The target is a predicted lactate-responsive regulator of the LysR family from an unclassified Psychrobacter, and the sequence used may be a single domain of it. The site comprises an exposed β-strand, a neighbouring helix and an adjoining surface rich in aromatic and aliphatic side chains.

Target sequence: MIEEGFDLAIRTAELEDSSLIARRLIDSQWVICATPDYLERHGTPQTPEQLRSHECLVYKFDHTANGIWPLYIDGTEQLLPVQGRFHSNHLNAIKQATLSDLGIAFLPQALVYEEMQQNTLIQILQRFTRKKMGMYAVYPKARQPDQKLKLLVAHLRESLHQKQAYYC

Starting design, an 84-residue minibinder: GDDEEEEFEFVIKKDGNKVKLKVTRRFSLGKGVFTMLIKISPINKKQIELLVEILVKIVKLFLIIMFEKLKKLFFRKYEKKKKK

Predicted starting complex, target first:
Amino acid sequence: MIEEGFDLAIRTAELEDSSLIARRLIDSQWVICATPDYLERHGTPQTPEQLRSHECLVYKFDHTANGIWPLYIDGTEQLLPVQGRFHSNHLNAIKQATLSDLGIAFLPQALVYEEMQQNTLIQILQRFTRKKMGMYAVYPKARQPDQKLKLLVAHLRESLHQKQAYYC
Amino acid sequence: GDDEEEEFEFVIKKDGNKVKLKVTRRFSLGKGVFTMLIKISPINKKQIELLVEILVKIVKLFLIIMFEKLKKLFFRKYEKKKKK
Repeated sequence: MIEEGFDLAIRTAELEDSSLIARRLIDSQWVICATPDYLERHGTPQTPEQLRSHECLVYKFDHTANGIWPLYIDGTEQLLPVQGRFHSNHLNAIKQATLSDLGIAFLPQALVYEEMQQNTLIQILQRFTRKKMGMYAVYPKARQPDQKLKLLVAHLRESLHQKQAYYC
Repeated sequence: GDDEEEEFEFVIKKDGNKVKLKVTRRFSLGKGVFTMLIKISPINKKQIELLVEILVKIVKLFLIIMFEKLKKLFFRKYEKKKKK
């Protein structure tokens, strides 16, 4: 339900309110990926344990959880330490290093969506990552005749799937 | 609390066009739901592309913040388990 005079909500889940329309924008998940060339040269890890023999490109958000990847192992979510020589606090720098065959990265799907569609980055260890969760544009059914809102949501979805760079 | 709320206002000007956004970010960690509420100033057809441009950036930032909050929660669980 859109309350308090807001025009649009963006949520990680659909609302169970029949007065609202939800349109799926993009998936809110992180993916483990590498280039085909890197994987051909170094092998494709089939288990999280095998990441230890690979260069992992480390995104540094702050000082507390760097080099720790939250993965589903043996049916539970566990924290896997990874290692590598390339660290950055900019996700775009991690992406560019990945595209240059320097290693394996754990990146937001939204950042690499186009590269995965083009097979320039390959998702690996997919069954060991957090469950895919949709992000939705949510607005009232009463606004459904509003062609500007519908156009906005459609363009937002399209642009989110085509964008390749993050500032962070 | 489990619930966090932050409010921001964005004013974007480009080529004589102006778009104003009011954004409220809500994080309900107990329910695993992240919500961003957006109020948009009245716009015309010419301003839609500018609005999309800024919304893409806002959504991408929202995704990063969501991942950061989840990672901090998992890391704190990891620290507690390690100190047992």

The binder's third strand pairs with the target's backbone from Asp7 to Thr12, while its helix runs from target Leu151 and Leu152 past Met135 to Trp30 and Leu79. All structures and changes in binding described here are computed, not measured. Each step is made on, and compared with, the baseline, meaning the best design so far.

## Step 1: Leu37

The binder receives isoleucine in place of Leu37, a third-strand residue resting on target Phe6. Predicted binding is essentially unchanged, and the baseline stands. Ile37 only grazes target Leu8 and Ala9, but binder Ile40 gains a backbone hydrogen bond and packing with Phe6, so gains and losses along the strand may cancel.

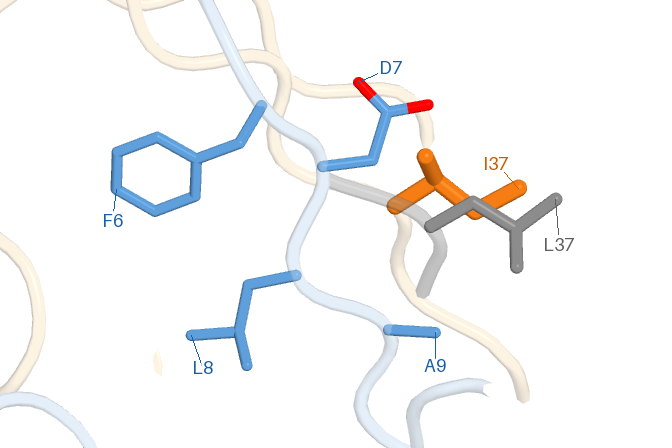
Isoleucine in place of Leu37 near target Phe6, Leu8 and Ala9, with the old side chain gray, the new one orange and target residues blue. Each close-up shows one of several predicted models, with close polar atoms joined by dashes; the text follows the consensus of the predictions, so the two can differ.

## Step 2: Phe67

Histidine goes in place of Phe67, which sits on the binder helix against target Trp30 and Phe106. The modelled interaction gets stronger, and this design becomes the baseline. His67 contacts target Trp30, Leu91, Leu107 and Pro108, and hydrogen bonds to Trp30 and the Phe106 backbone. Imidazole probably suits this pocket because it retains a flat ring for packing while offering polar atoms.

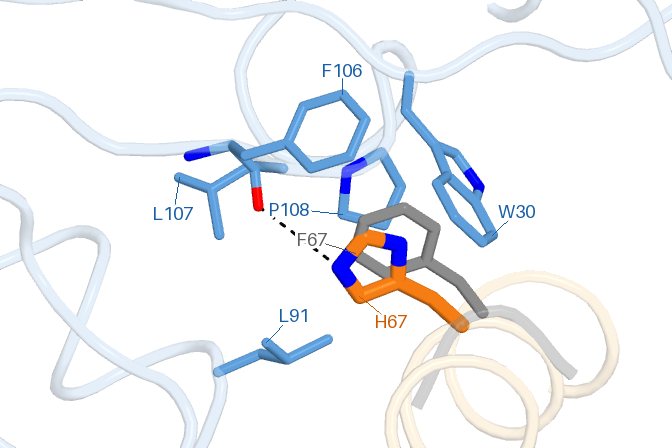
Histidine in place of Phe67 among target Trp30, Leu91 and Phe106 to Pro108, with the old binder laid onto the new pose.

## Step 3: Lys60

This step puts tyrosine in place of Lys60, a binder helix residue that touches and hydrogen bonds to target Tyr166. The substitution is expected to enhance affinity and is carried forward. Tyr60 lies against target Ala110, Leu111, Leu160 and Cys168, with hydrogen bonds to the backbone of Ala110 and Leu160. An aromatic ring plausibly fills this largely nonpolar recess better than a flexible, charged chain.

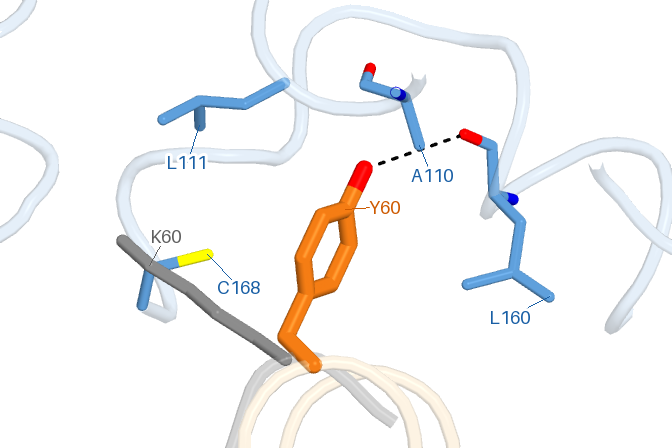
Tyrosine in place of Lys60 beside target Ala110, Leu111, Leu160 and Cys168, with the old binder superposed on the new pose.

## Step 4: Phe74

Late in the binder helix, tyrosine is tried in place of Phe74, which contacts target Glu77 and Leu79. The variant comes out behind in the prediction and is set aside. Tyr74 keeps Leu79 but exchanges Glu77 for target Trp30 and Pro70. Distant contacts also lapse, including binder Ile38 with target Ile10, so the cost may lie in a shift of the whole binder.

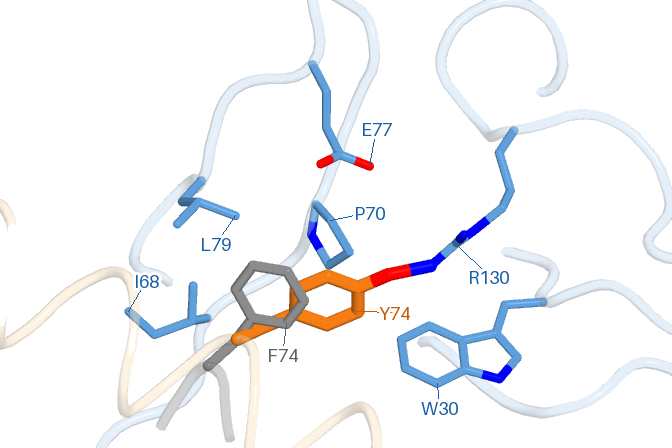
Tyrosine in place of Phe74 near target Trp30, Pro70, Glu77 and Leu79, with the old binder overlaid on the new pose.

## Step 5: Met36

The binder's third strand takes tyrosine in place of Met36, which meets target Ile10 through both backbone pairing and packing. By the model, this design is far less likely to bind, and Met36 stays. Tyr36 makes the same contacts, so they do not explain the drop. The bulky ring may disturb the strand's seating, as binder Ile43 loses its packing with target Asp7 and Lys148.

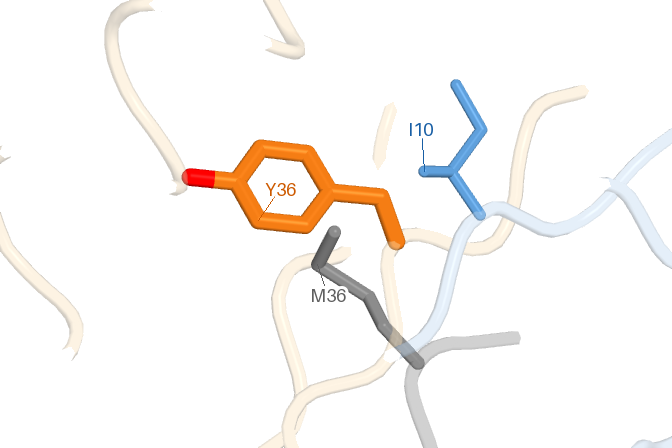
Tyrosine in place of Met36, next to target Ile10.

## Step 6: Lys72

Arginine is introduced in place of Lys72, a binder helix residue forming a salt bridge with target Asp62. The prediction hardly moves, leaving the baseline as it is. Arg72 preserves the bridge and adds a hydrogen bond to target Thr64. Either positive side chain appears adequate beside this loop.

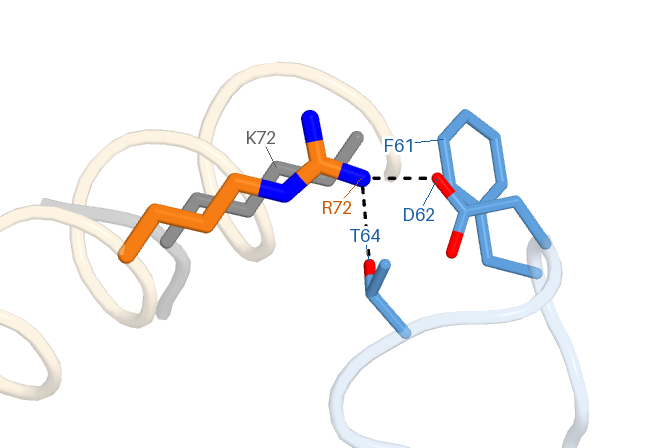
Arginine in place of Lys72, with target Phe61, Asp62 and Thr64.

## Step 7: Met36

Here the binder carries leucine in place of Met36, the strand residue paired with target Ile10. This is expected neither to help nor to hurt, and it is not kept. Leu36 maintains both the backbone pairing and the packing. Set beside the tyrosine result, this suggests that the position accommodates medium-sized, nonaromatic side chains more readily than a large ring.

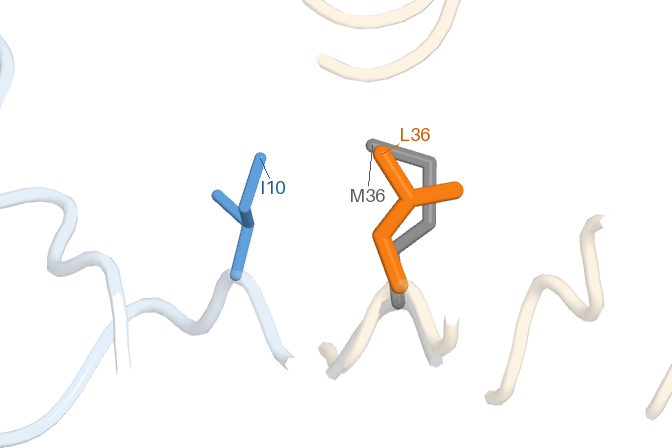
Leucine in place of Met36, alongside target Ile10.

## Step 8: His67

Serine goes in place of binder His67, which in the current baseline lies against target Trp30, Pro70 and Phe106. The modelled interaction gets much weaker, so histidine is retained. Ser67 touches Trp30 and hydrogen bonds to it, but no longer reaches the other partners. A hydrogen bond apparently cannot make up for the ring that fills this pocket.

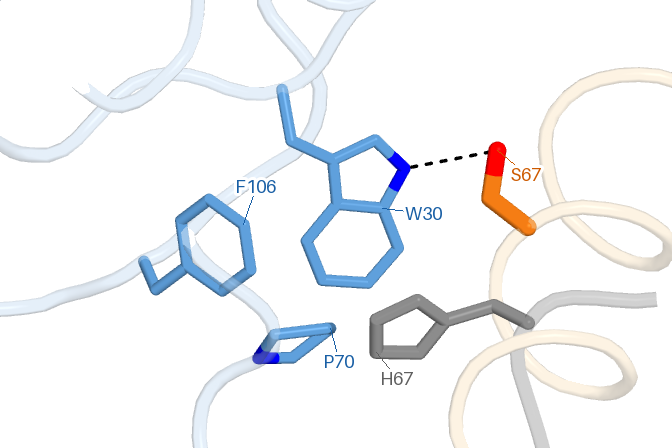
Serine in place of His67, near target Trp30, Pro70 and Phe106.

## Step 9: Val56

The binder helix receives isoleucine in place of Val56, a neighbour of target Ser159 and Leu160. The two designs come out level in the prediction, and valine remains. Ile56 holds both contacts and extends to target Lys163, where its extra carbon probably buries too little surface to matter.

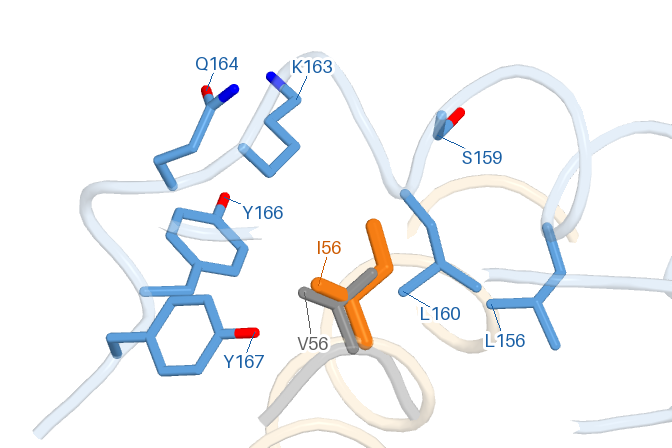
Isoleucine in place of Val56, with target residues including Ser159, Leu160 and Lys163.

## Step 10: Glu49

Aspartate is tried in place of Glu49, which lies early in the binder helix and has no persistent target partner in the baseline. Expected affinity stays about the same, and the substitution is dropped. Asp49 merely brushes target His155, consistent with a peripheral position where the length of the acid matters little.

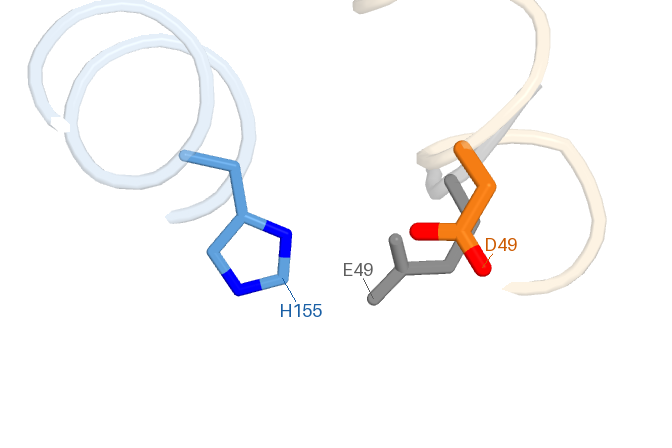
Aspartate in place of Glu49, near target His155.

## Step 11: Val11, Phe34 and Tyr60

The binder takes isoleucine in place of Val11, leucine in place of Phe34 and proline in place of Tyr60. Val11, on the first strand, has no lasting target contact, Phe34 pairs with and leans on target Thr12, and Tyr60 occupies the recess by target Ala110 and Leu160. The combination is expected to reduce affinity sharply and is discarded.

Ile11 stays out of the interface, Leu34 keeps only the backbone-mediated bonds, and Pro60 touches just target Tyr167. Proline is the likeliest cause, since it empties the recess and lacks the amide hydrogen a helix needs, but its effect is not isolated.

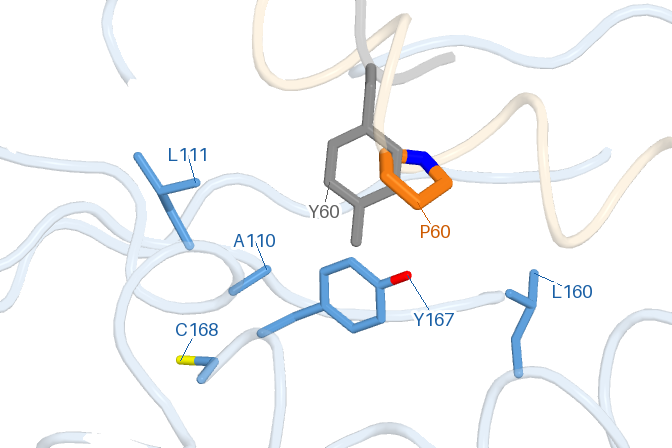
Proline in place of Tyr60, with target Ala110, Leu111, Leu160, Tyr167 and Cys168.

## Step 12: Phe74

Leucine goes in place of binder Phe74, which rests on target Glu77 and Leu79. The model finds the variant about as likely to bind, and the baseline holds. Leu74 touches the same residues, and binder Lys71 also reaches Leu79. Aromaticity therefore seems unnecessary for this contact.

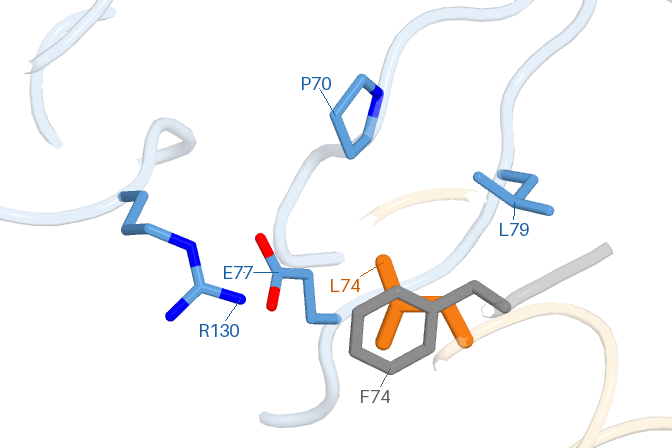
Leucine in place of Phe74, near target Pro70, Glu77, Leu79 and Arg130.

## Step 13: Ile43, Leu63 and Phe74

This step combines leucine in place of Ile43, valine in place of Leu63 and tyrosine in place of Phe74. In the binder loop before the helix, Ile43 contacts target Asp7 and Lys148. On the helix, Leu63 meets target Ile26, Ser28 and Met135, and Phe74 meets target Glu77 and Leu79. The design comes out ahead in the prediction, and all three substitutions enter the baseline.

Leu43 keeps its backbone hydrogen bond to Lys148 and lies against both that residue and target Leu149. Val63 contacts target Met135 and Tyr167, and Tyr74 contacts target Trp30, Pro70 and Leu79. Because Tyr74 alone is predicted to hurt, the gain presumably comes from one or both of the others, or from how the three fit together.

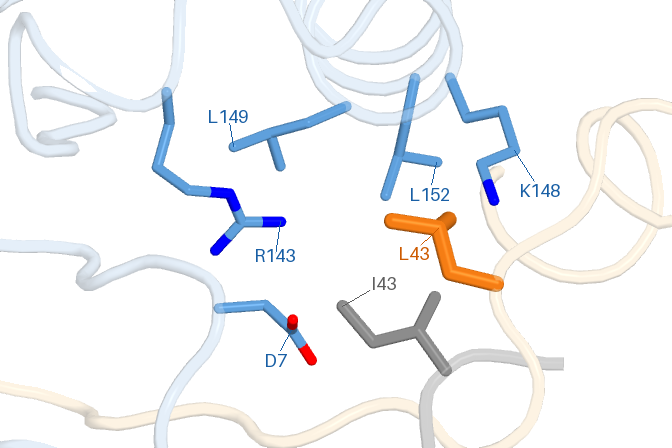
Leucine in place of Ile43, with target Asp7, Arg143, Lys148, Leu149 and Leu152.

## Step 14: Asn44

Threonine is introduced in place of Asn44, a binder loop residue in marginal contact with target Lys148. Modelled binding shows no appreciable change, so asparagine stays. Thr44 is equally peripheral. The backbone hydrogen bond from binder Leu43 to Lys148 disappears, which suggests that it contributes little.

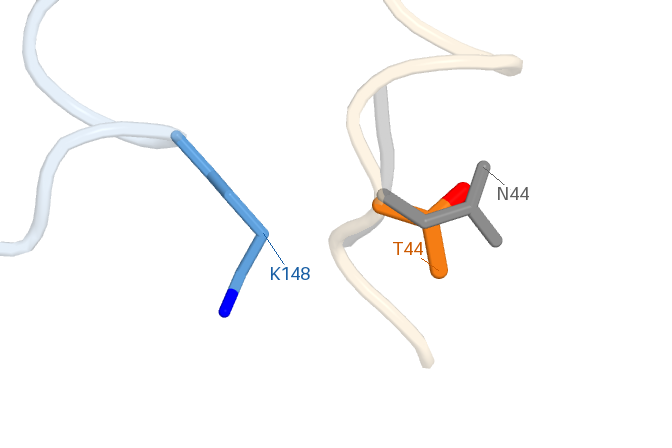
Threonine in place of Asn44, beside target Lys148.

## Step 15: Lys45

The same binder loop receives tyrosine in place of Lys45, which lies against target Lys148. The predicted effect is neutral, and the baseline is unaltered. Tyr45 spreads over target Gln147, Lys148 and Leu151, but this rim may be too exposed for broader contact to pay off.

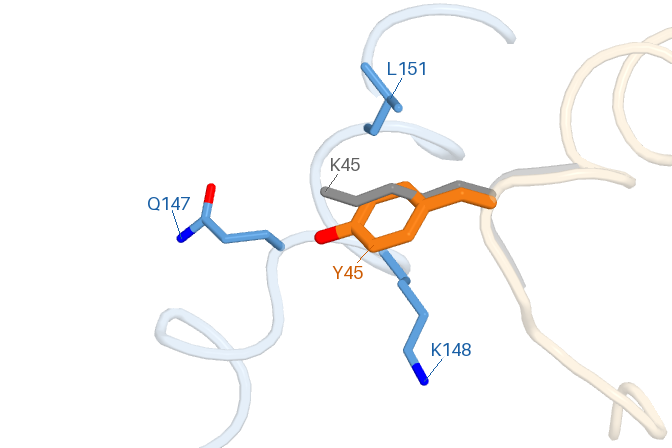
Tyrosine in place of Lys45, with target Gln147, Lys148 and Leu151.

## Step 16: His67, Lys72 and Phe75

The binder helix takes phenylalanine in place of His67, arginine in place of Lys72 and alanine in place of Phe75. His67 is hydrogen bonded within the target's Trp30 pocket, Lys72 now rests on target Phe61, and Phe75 covers target Phe61, Ala65, Asn66 and Ile68. Together they leave expected affinity about where it is, and none is adopted.

Phe67 fills the pocket without hydrogen bonds, Arg72 stays on Phe61, and Ala75 scarcely reaches the target. Binder Tyr74 gains a hydrogen bond to target Lys131. Opposing effects may be hidden here, but a ring at position 67 seems to matter more than its polar atoms.

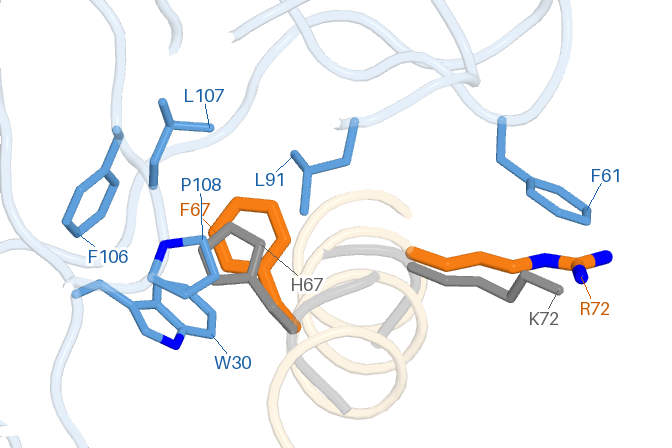
Phenylalanine in place of His67 and arginine in place of Lys72, with target Trp30, Phe61, Leu91 and Phe106 to Pro108.

## Step 17: Ile38, Tyr60 and Leu70

The binder substitutions are tyrosine in place of Ile38, phenylalanine in place of Tyr60 and methionine in place of Leu70. Ile38 pairs with target Asp7 and Leu8 and touches Ile10, Tyr60 now contacts target Ala110 and Tyr167, and Leu70 contacts target Trp30 and Met133. The set is expected to hurt considerably and is not carried forward.

Tyr38 and Phe60 keep their predecessors' partners, whereas Met70 loses Trp30 and only skims Met133. Binder Leu43 also stops packing against target Lys148 and Leu149. Crowding at the strand or looser helix packing could be responsible, and this step cannot separate them.

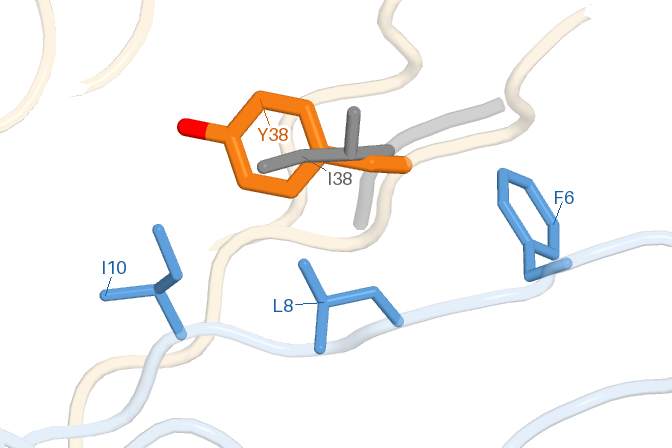
Tyrosine in place of Ile38, near target Phe6, Leu8 and Ile10.

## Step 18: Lys39, Glu68 and Lys71

The binder receives leucine in place of Lys39, lysine in place of Glu68 and arginine in place of Lys71. On the strand, Lys39 lies against target Phe6. On the helix, Glu68 touches target Tyr59 and Leu91, while Lys71 touches target Trp30 and Tyr59 and hydrogen bonds to the Phe106 backbone. The variant falls far behind in the prediction, and the baseline is retained.

Leu39 makes only glancing contact with target Gly5 to Asp7, while Lys68 and Arg71 preserve the earlier contacts. Reduced packing on Phe6 may contribute, as may a charge reversal that crowds positive residues at binder positions 68, 71 and 72, but neither is tested alone.

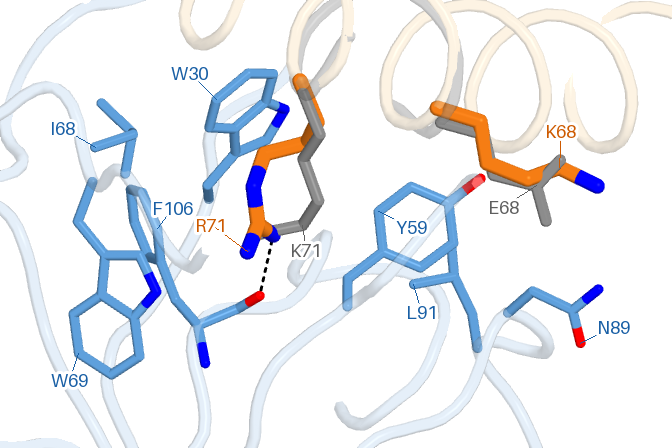
Arginine in place of Lys71 and lysine in place of Glu68, with target residues including Trp30, Tyr59, Leu91 and Phe106.

## The resulting design and the target's preferences

The best design is the baseline from step 13, which differs from the start by Leu43, Tyr60, Val63, His67 and Tyr74. By the model it is far more likely to bind than the starting design, and its interface is predicted with confidence.

Final sequence: GDDEEEEFEFVIKKDGNKVKLKVTRRFSLGKGVFTMLIKISPLNKKQIELLVEILVKIVYLFVIIMHEKLKKLYFRKYEKKKKK

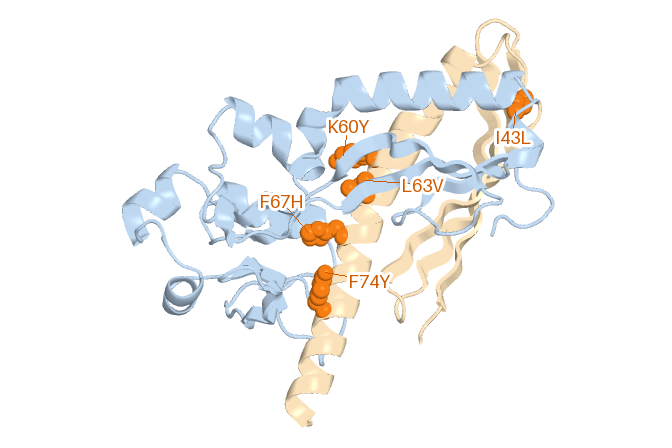
The whole final complex, with the target pale blue, the binder pale orange and side chains that differ from the start as orange spheres.

The predictions favor a binder that combines strand pairing with a long, mostly nonpolar helix face. Binder positions 34, 36 and 38 supply backbone hydrogen bonds along target Asp7 to Thr12, with methionine or leucine suiting position 36. Binder Ile48, Leu51, Val52, Leu55, Val56 and Val59 provide aliphatic cover for the target helix around Leu152, Leu156 and Leu160.

The clearest individual preferences are for tyrosine at binder position 60, beside target Ala110, and a ring at 67, against target Trp30, where histidine leads phenylalanine in the direct comparison. Binder position 74 accepts phenylalanine or leucine, while tyrosine features in a predicted gain only alongside Leu43 and Val63. The single substitutions tried at binder positions 37, 44, 45, 49, 56 and 72 make little predicted difference.

The predictions argue against tyrosine at binder position 36 and a side chain as small as serine at 67. Proline at 60, a bulky ring at 38, methionine at 70, leucine at 39 and a positive charge at 68 also warrant caution, although that evidence comes only from combined substitutions.